Substitutions in a nanobody against a MoaD/ThiS family protein

The target, a MoaD/ThiS family protein from Eubacteriales: MITVKYIGLYSDLAGITEEKLEIPAEGTTARQLAIELCERFGPEFEHVVFESNRSGWSCAMFINGRAASMKSPIQDGNVITITYQLEGGD

The starting nanobody: QVQLVESGGGLVQPGGSLRLSCAASRSVEDFVRYGWYRQAPGKERESVASHKVLRPIEYADSVKGRFTISRDNAKNTVYLQMNSLKPEDTAVYYCTTKYLGDRYDSWGQGTQVTVSS

Predicted complex (target, then binder):
């Protein structure tokens, strides 16, 4: 089981703030998680998660508090946070 | 417009093995789900193996422990390893995929597998 947390707009579009998901025993990747969530929550969610052509994030994804790339591994017990891209860090 | 091309079928004796390949024209990392179906003469098409990318791989009861589905992201290819083949495994095998944002699943043209003495 992993925990996925949705911040602000992401929670509005998902209709929930937090959920637990089962993942394969061998784990998954941040990209594969994002694809599953976009399939479930629909195109408005996809639009704010991926750049067009899905080559990069429009959101920020954190795995246990560390920023994730699309290739970042996700393992059982991880806490995933999906939130805004905030450049500048103020 | 993904194109799926199956290969690796053929004639094999009972107890033998085959590895089916499905080459995809788009990145297999973008699959929401992928799998293999088969259809024997006079029978309805049935799911053999399927993988929704965050769910456990599912196998038909008749092939559990003998067949293994996998994918190779670098080669844009999905595989079906078939071991301990039986005459009842004789069928045309189809690769299927669904990509994020596509309305419908895509299907290959199929590859024949014949298991006979």
């Amino acid at each position: 089981m992993i925990t996925v947390k949705y911040i602000g707009l992401y929670s509005d579009l998902a209709g929930i703030t937090e959920e637990k998901l089962e993942i394969p025993a061998e784990g998954t990747t941040a990209r594969q998680l994002a694809i599953e969530l976009c399939e479930r929550f629909g195109p408005e969610f996809e639009h704010v998660v991926f750049e067009s052509n899905r080559s990069g994030w429009s959101c920020a994804m954190f795995i246990n508090g560390r920023a994730a790339s699309m290739k970042s591994p996700i393992q059982d017990g991880n806490v995933i946070t999906i939130t805004y891209q905030l450049e500048g860090g103020d | 417009q993904v194109q799926l091309v199956e290969s690796g079928g053929g004639l094999v004796q009972p107890g033998g093995s085959l590895r089916l390949s499905c080459a995809a024209s788009r990145s297999v990392e973008d699959f929401v789900r992928y799998g293999w179906y088969r259809q024997a003469p006079g029978k309805e098409r049935e799911s053999v193996a399927s993988h929704k990318v965050l769910r456990p791989i599912e196998y038909a009861d008749s092939v559990k422990g003998r067949f293994t589905i996998s994918r190779d992201n670098a080669k844009n290819t999905v595989y079906l390893q078939m071991n301990s083949l039986k005459p009842e495994d004789t069928a045309v095998y189809y690769c299927t995929t669904k990509y994020l944002g596509d309305r419908y699943d895509s299907w290959g043209q199929g590859t024949q597998v014949t298991v006979s003495s």

The site is mostly helical, taking in target Arg31, Gln32, Leu33, Ile35, Glu36, Cys38, Glu39 and Glu46. Around these lie a strand carrying Leu21 and loops carrying Ile23, Pro24, Thr28, Phe50 and Arg54. Both chains are numbered sequentially, not by an antibody scheme. All structures here are predictions, and effects on binding are read from how their interfaces score, not from measurement.

Round 1. The starting design receives K52R in CDR2 and R103P in CDR3, where neither old residue holds a steady target contact. Predicted affinity is much higher, and this becomes the working design. Binder Arg52 forms a salt bridge with target Glu36, while Pro103 makes no lasting contact. Binder Glu29 also settles against target Arg31, and binder Val53 against Glu36. Arginine's longer reach is a plausible cause, though the proline may contribute by stiffening CDR3.

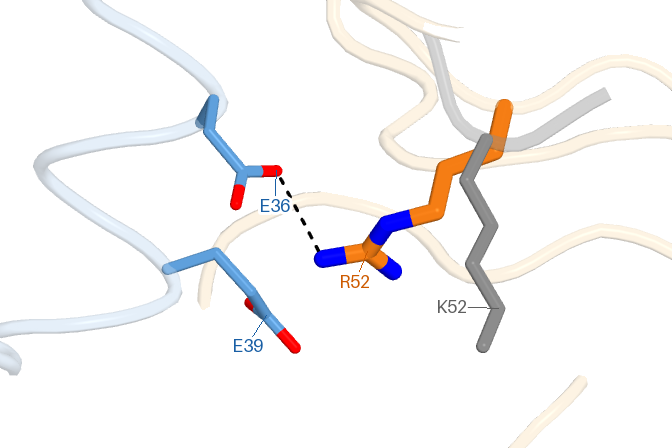
K52R with target Glu36 and Glu39; in close-ups the old side chain is gray, the new one orange and the target's residues blue. Only one of the repeated predictions is pictured each time, with dashes for its possible hydrogen bonds; some don't hold up in repeat predictions, and the text doesn't count them.

Round 2. K98R replaces the CDR3 lysine that pairs with target Glu39. The variant is inferior by the score, so the lysine stays. Arginine makes the same salt bridge, and the contacts do not explain the loss.

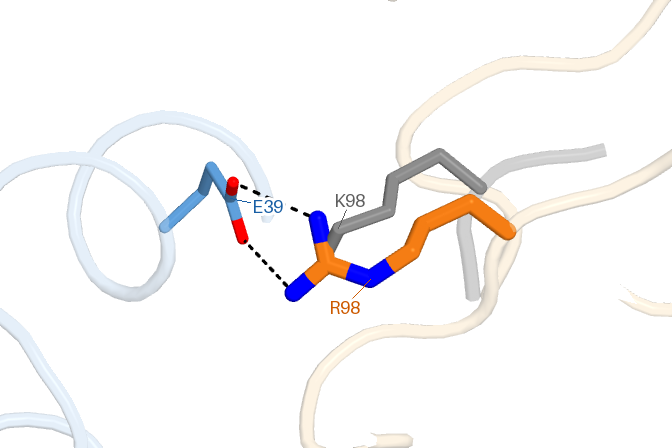
K98R with target Glu39.

Round 3. L100G removes a CDR3 side chain that rests against target Ile35, Cys38, Glu39, Glu46 and Arg54, at a position whose backbone hydrogen-bonds to Arg54. Predicted affinity is far lower, and the substitution is dropped. The model can no longer place the nanobody reliably. The leucine probably anchors the loop, whereas glycine leaves that surface uncovered and loosens the backbone.

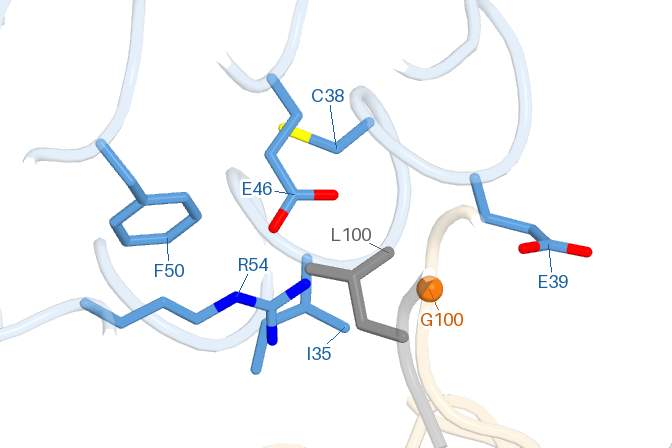
L100G with target Ile35, Cys38, Glu39, Glu46, Phe50 and Arg54.

Round 4. V53M and L54T alter neighbors in CDR2. The valine touches target Gln32, Ile35 and Glu36, and the leucine touches target Thr28, Gln32, Leu33 and Glu36. By the score the pair is greatly inferior, and neither is kept. No dependable binding mode emerges. Methionine may crowd the helix, or the short, polar threonine may cover too little of it.

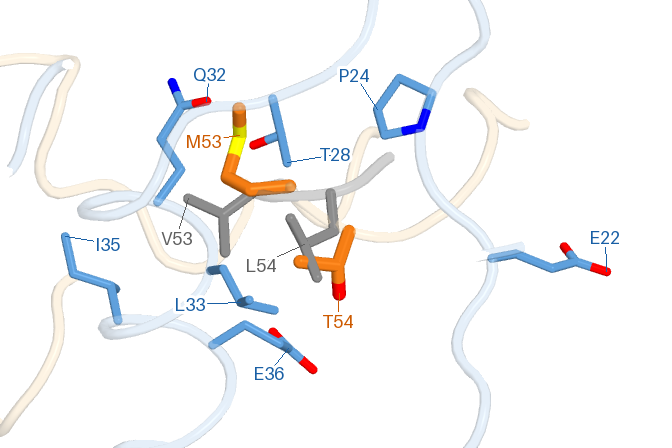
V53M and L54T with target Thr28, Gln32, Leu33, Ile35 and Glu36.

Round 5. In CDR1, E29I replaces a glutamate lying against target Arg31, and V32K a valine lying against target Glu39. Predicted affinity is lower, leaving the working design unchanged. The backbone of binder Ile29 hydrogen-bonds to target Gln32, and binder Lys32 touches target Ile35 and Glu39 and pairs with Glu46. Binder Arg33 also gains a salt bridge to Glu39, but binder Leu100 loses target Cys38 and Glu39. The new polar contacts may not repay that disturbance to the leucine.

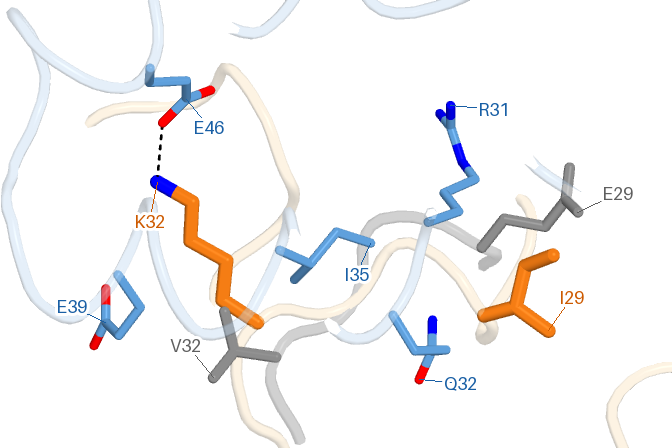
E29I and V32K with target Arg31, Gln32, Ile35, Glu39 and Glu46.

Round 6. E29G and R52G remove the side chains that meet target Arg31 and Glu36, respectively. The result is far inferior by the score and is set aside. Binder Gly29 only grazes target Ile35, and Gly52 has no stable partner. Losing the salt bridge to Glu36 is a likely cost, although lost packing and added flexibility in CDR1 could matter too.

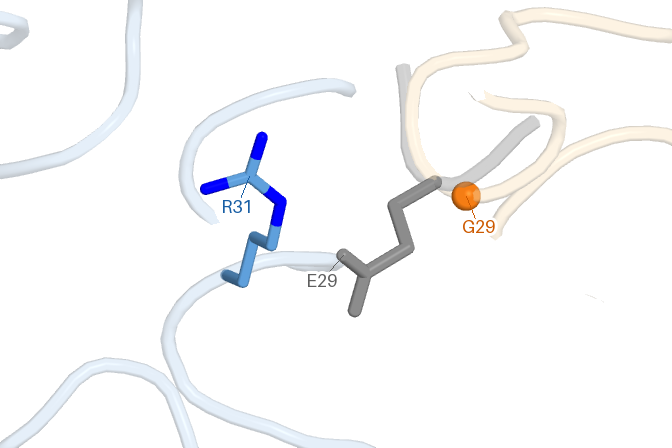
E29G with target Arg31.

Round 7. L54E puts an acid in place of the CDR2 leucine on target Thr28, Gln32, Leu33 and Glu36, while L100A shortens the CDR3 leucine spanning target Ile35 to Arg54. Predicted affinity is much lower, and both leucines remain. The pose becomes uncertain. Repulsion from target Glu36 or the loss of nonpolar bulk could each be responsible.

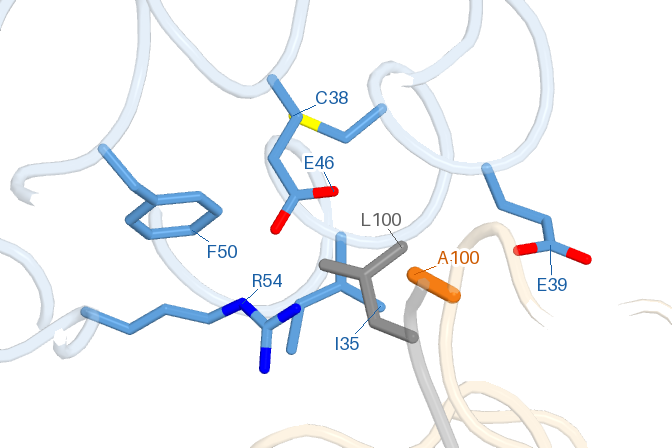
L100A, laid onto the earlier design's pose, with target Ile35, Cys38, Glu39, Glu46, Phe50 and Arg54.

Round 8. D30S replaces a CDR1 aspartate that bridges target Arg31 and Arg54, and V53F enlarges the valine on target Gln32, Ile35 and Glu36. The score puts this variant far below the working design, which stands. The complex is not modelled with confidence. Serine gives up the charge pairing and a phenyl ring may not fit against the helix, but the two effects cannot be separated.

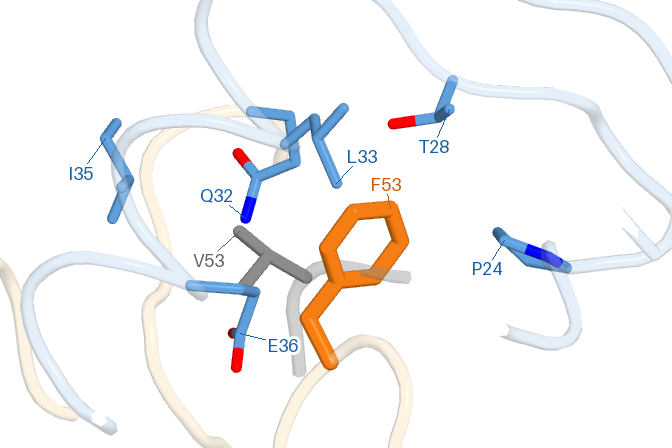
V53F with target Gln32, Ile35 and Glu36 among the surrounding residues.

Round 9. L54M changes the leucine on target Thr28, Gln32, Leu33 and Glu36, and Y99L changes a CDR3 tyrosine that only brushes target Arg54. Predicted affinity is higher, and both enter the working design. Binder Met54 keeps the leucine's contacts and reaches on to target Leu21 and Ile23, while binder Leu99 remains marginal. The flexible methionine probably helps by covering more nonpolar surface, though it is not tested alone.

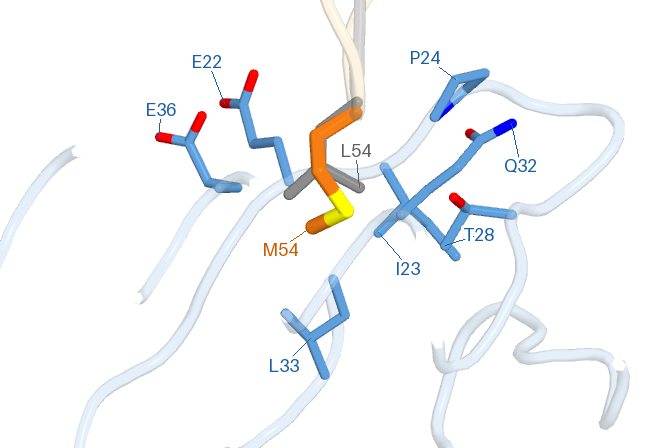
L54M with target Ile23, Thr28, Gln32, Leu33 and Glu36.

Round 10. D30F puts an aromatic ring in place of the aspartate paired with target Arg31 and Arg54. The variant is superior by the score and is carried forward. Binder Phe30 lies against both arginines as well as target Ile35 and Phe50. Binder Glu29 takes over the salt bridge to Arg31, and binder Leu100 now touches Phe50. The ring appears to fill a nonpolar patch between the arginines while its neighbor supplies the charge.

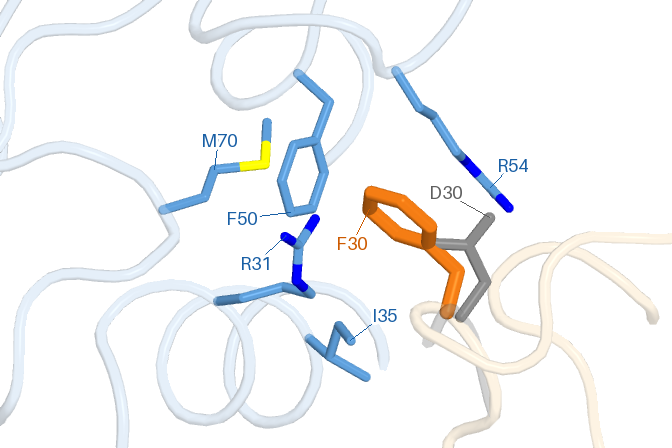
D30F with target Arg31, Ile35, Phe50, Arg54 and Met70.

Round 11. F30W enlarges the ring on target Arg31, Ile35, Phe50 and Arg54, and K98E reverses the charge paired with target Glu39. Predicted affinity is lower, so neither is adopted. Binder Trp30 trades Arg31 for target Met70, binder Glu98 sits near the like-charged Glu39, and binder Leu100 loses its contact with Glu39. Repulsion is a likely cause, which leaves the merit of tryptophan itself unresolved.

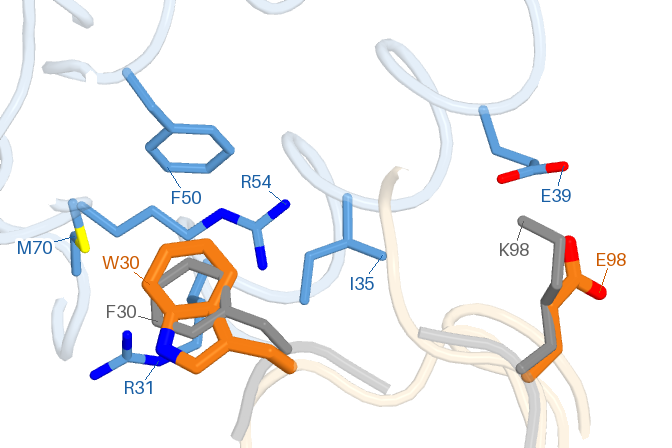
F30W and K98E with target Arg31, Ile35, Glu39, Phe50, Arg54 and Met70.

Round 12. R52T replaces the arginine paired with target Glu36, and L100E the leucine whose neighbors include target Ile35, Glu39, Glu46 and Phe50. This combination is far inferior by the score and is discarded. No convincing pose is found. Threonine cannot form the salt bridge, and the new glutamate would probably be repelled by the two target acids.

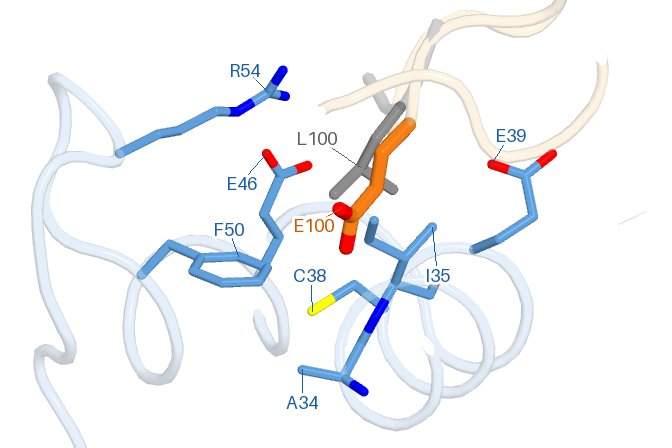
L100E, laid onto the earlier design's pose, with target Ile35, Cys38, Glu39, Glu46, Phe50 and Arg54.

Round 13. E29D shortens the acid paired with target Arg31, and F30P replaces the ring on target Arg31, Ile35, Phe50 and Arg54. With much lower predicted affinity, the variant goes no further. Binder Asp29 keeps the salt bridge but not the packing, and Pro30 touches only Ile35 and Arg54. Binder Val32 also loses Ile35, and binder Met54 loses target Ile23. The smaller side chains, perhaps with a backbone reshaped by proline, seem to loosen the fit beyond CDR1.

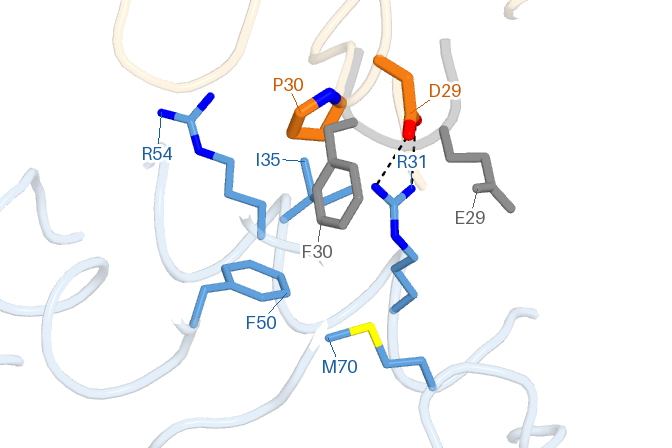
E29D and F30P with target Arg31, Ile35, Phe50, Arg54 and Met70.

Round 14. V53D replaces the valine on target Gln32, Ile35 and Glu36, and G101E a CDR3 glycine in glancing contact with target Glu39, Glu46 and Arg54. Predicted affinity is far lower, and the working design is retained. The nanobody's placement is unreliable. Each substitution would bring an acid near target glutamates, so either could be repelled.

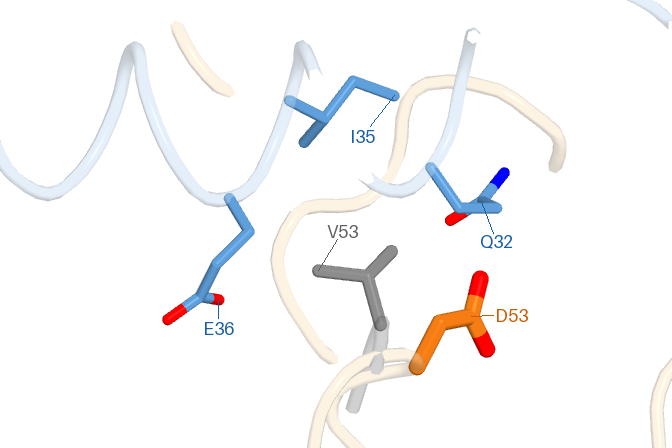
V53D with target Gln32, Ile35 and Glu36.

Round 15. R52D and V53T change the arginine paired with target Glu36 and the valine packed on the same helix. The pair is greatly inferior by the score, and both are reverted. The model settles on no trustworthy arrangement. Turning attraction to Glu36 into repulsion is the likelier problem, though threonine also adds a hydroxyl to a nonpolar contact.

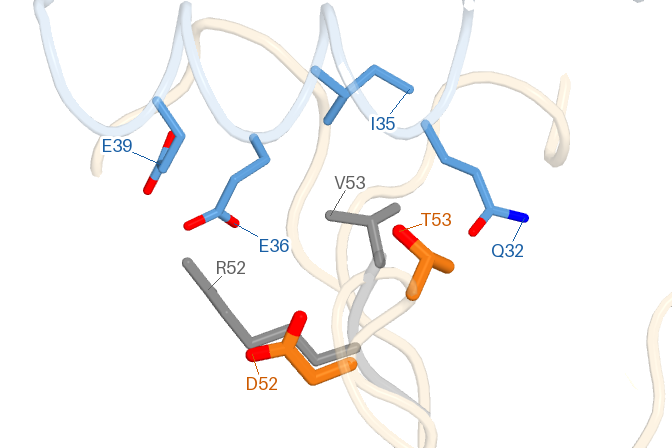
R52D and V53T, laid onto the earlier design's pose, with target Gln32, Ile35, Glu36 and Glu39.

Round 16. P56V replaces a CDR2 proline at the edge of target Pro24, and L100R the leucine set among target Ile35, Cys38, Glu39, Glu46, Phe50 and Arg54. Predicted affinity is much lower, and neither is retained. Again the pose is in doubt. Despite the nearby acids, arginine may be too long and polar for this spot, and losing the proline may relax CDR2.

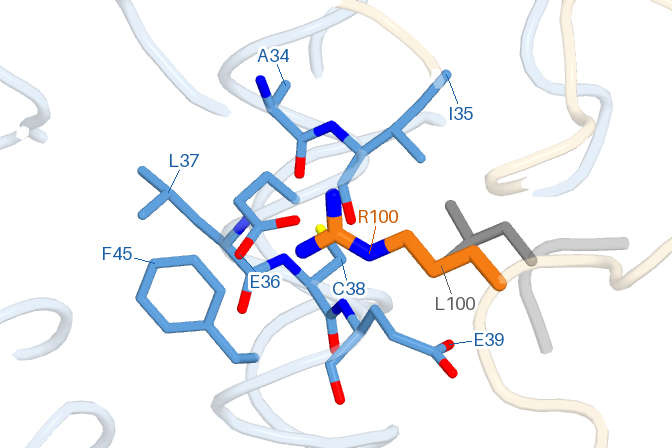
L100R, laid onto the earlier design's pose, with target Ile35, Cys38 and Glu39 among the surrounding residues.

Round 17. F30I and L100Q replace the two side chains that share target Ile35, Phe50 and Arg54. By the score the variant is far inferior, and it is rejected. Binder Ile30 only skims target Arg31, and binder Glu29 loses its hold on that arginine. Binder Gln100 keeps the three shared contacts and hydrogen-bonds to target Glu46, but leaves Cys38 and Glu39. Neither that bond nor a new salt bridge from binder Arg55 to target Glu36 seems to make up for the lost packing.

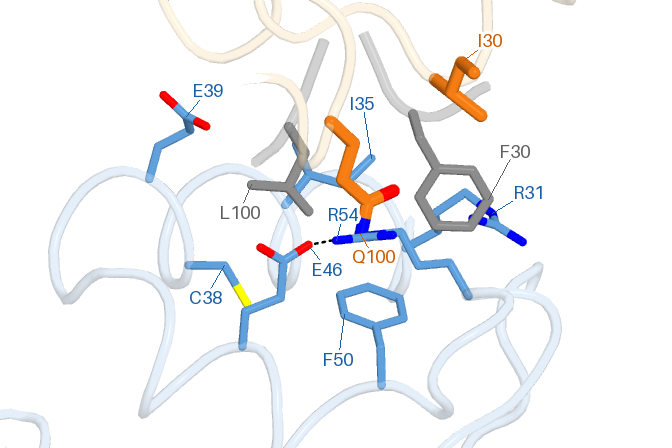
F30I and L100Q with target Arg31, Ile35, Cys38, Glu39, Glu46, Phe50 and Arg54.

The best design is that of round 10, carrying D30F, K52R, L54M, Y99L and R103P. Its interface is modelled with confidence, and its predicted affinity is much higher than the starting design's.

Its sequence: QVQLVESGGGLVQPGGSLRLSCAASRSVEFFVRYGWYRQAPGKERESVASHRVMRPIEYADSVKGRFTISRDNAKNTVYLQMNSLKPEDTAVYYCTTKLLGDPYDSWGQGTQVTVSS

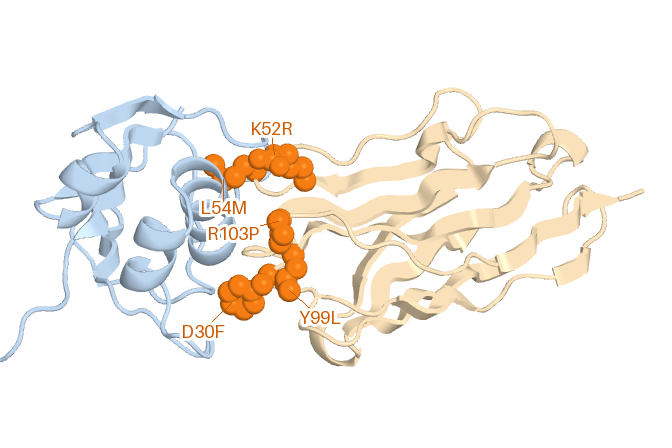
The whole final complex, with the target pale blue, the binder pale orange and side chains that differ from the start as orange spheres.

The predictions favor nonpolar packing around target Ile35, bordered by matched charges. The clearest evidence comes from single substitutions: binder position 100 does far better with leucine than glycine, position 30 better with phenylalanine than aspartate, and position 98, facing target Glu39, better with lysine than arginine.

Paired substitutions support the rest less directly. In the binder, they favor a small nonpolar valine at 53 against the helix, methionine at 54 reaching target Leu21 and Ile23, arginine at 52 for target Glu36, and glutamate at 29 for target Arg31. The predictions argue against placing acids near target Glu36, Glu39 or Glu46, shrinking binder Phe30 or Leu100, or giving up their packing in exchange for extra polar contacts.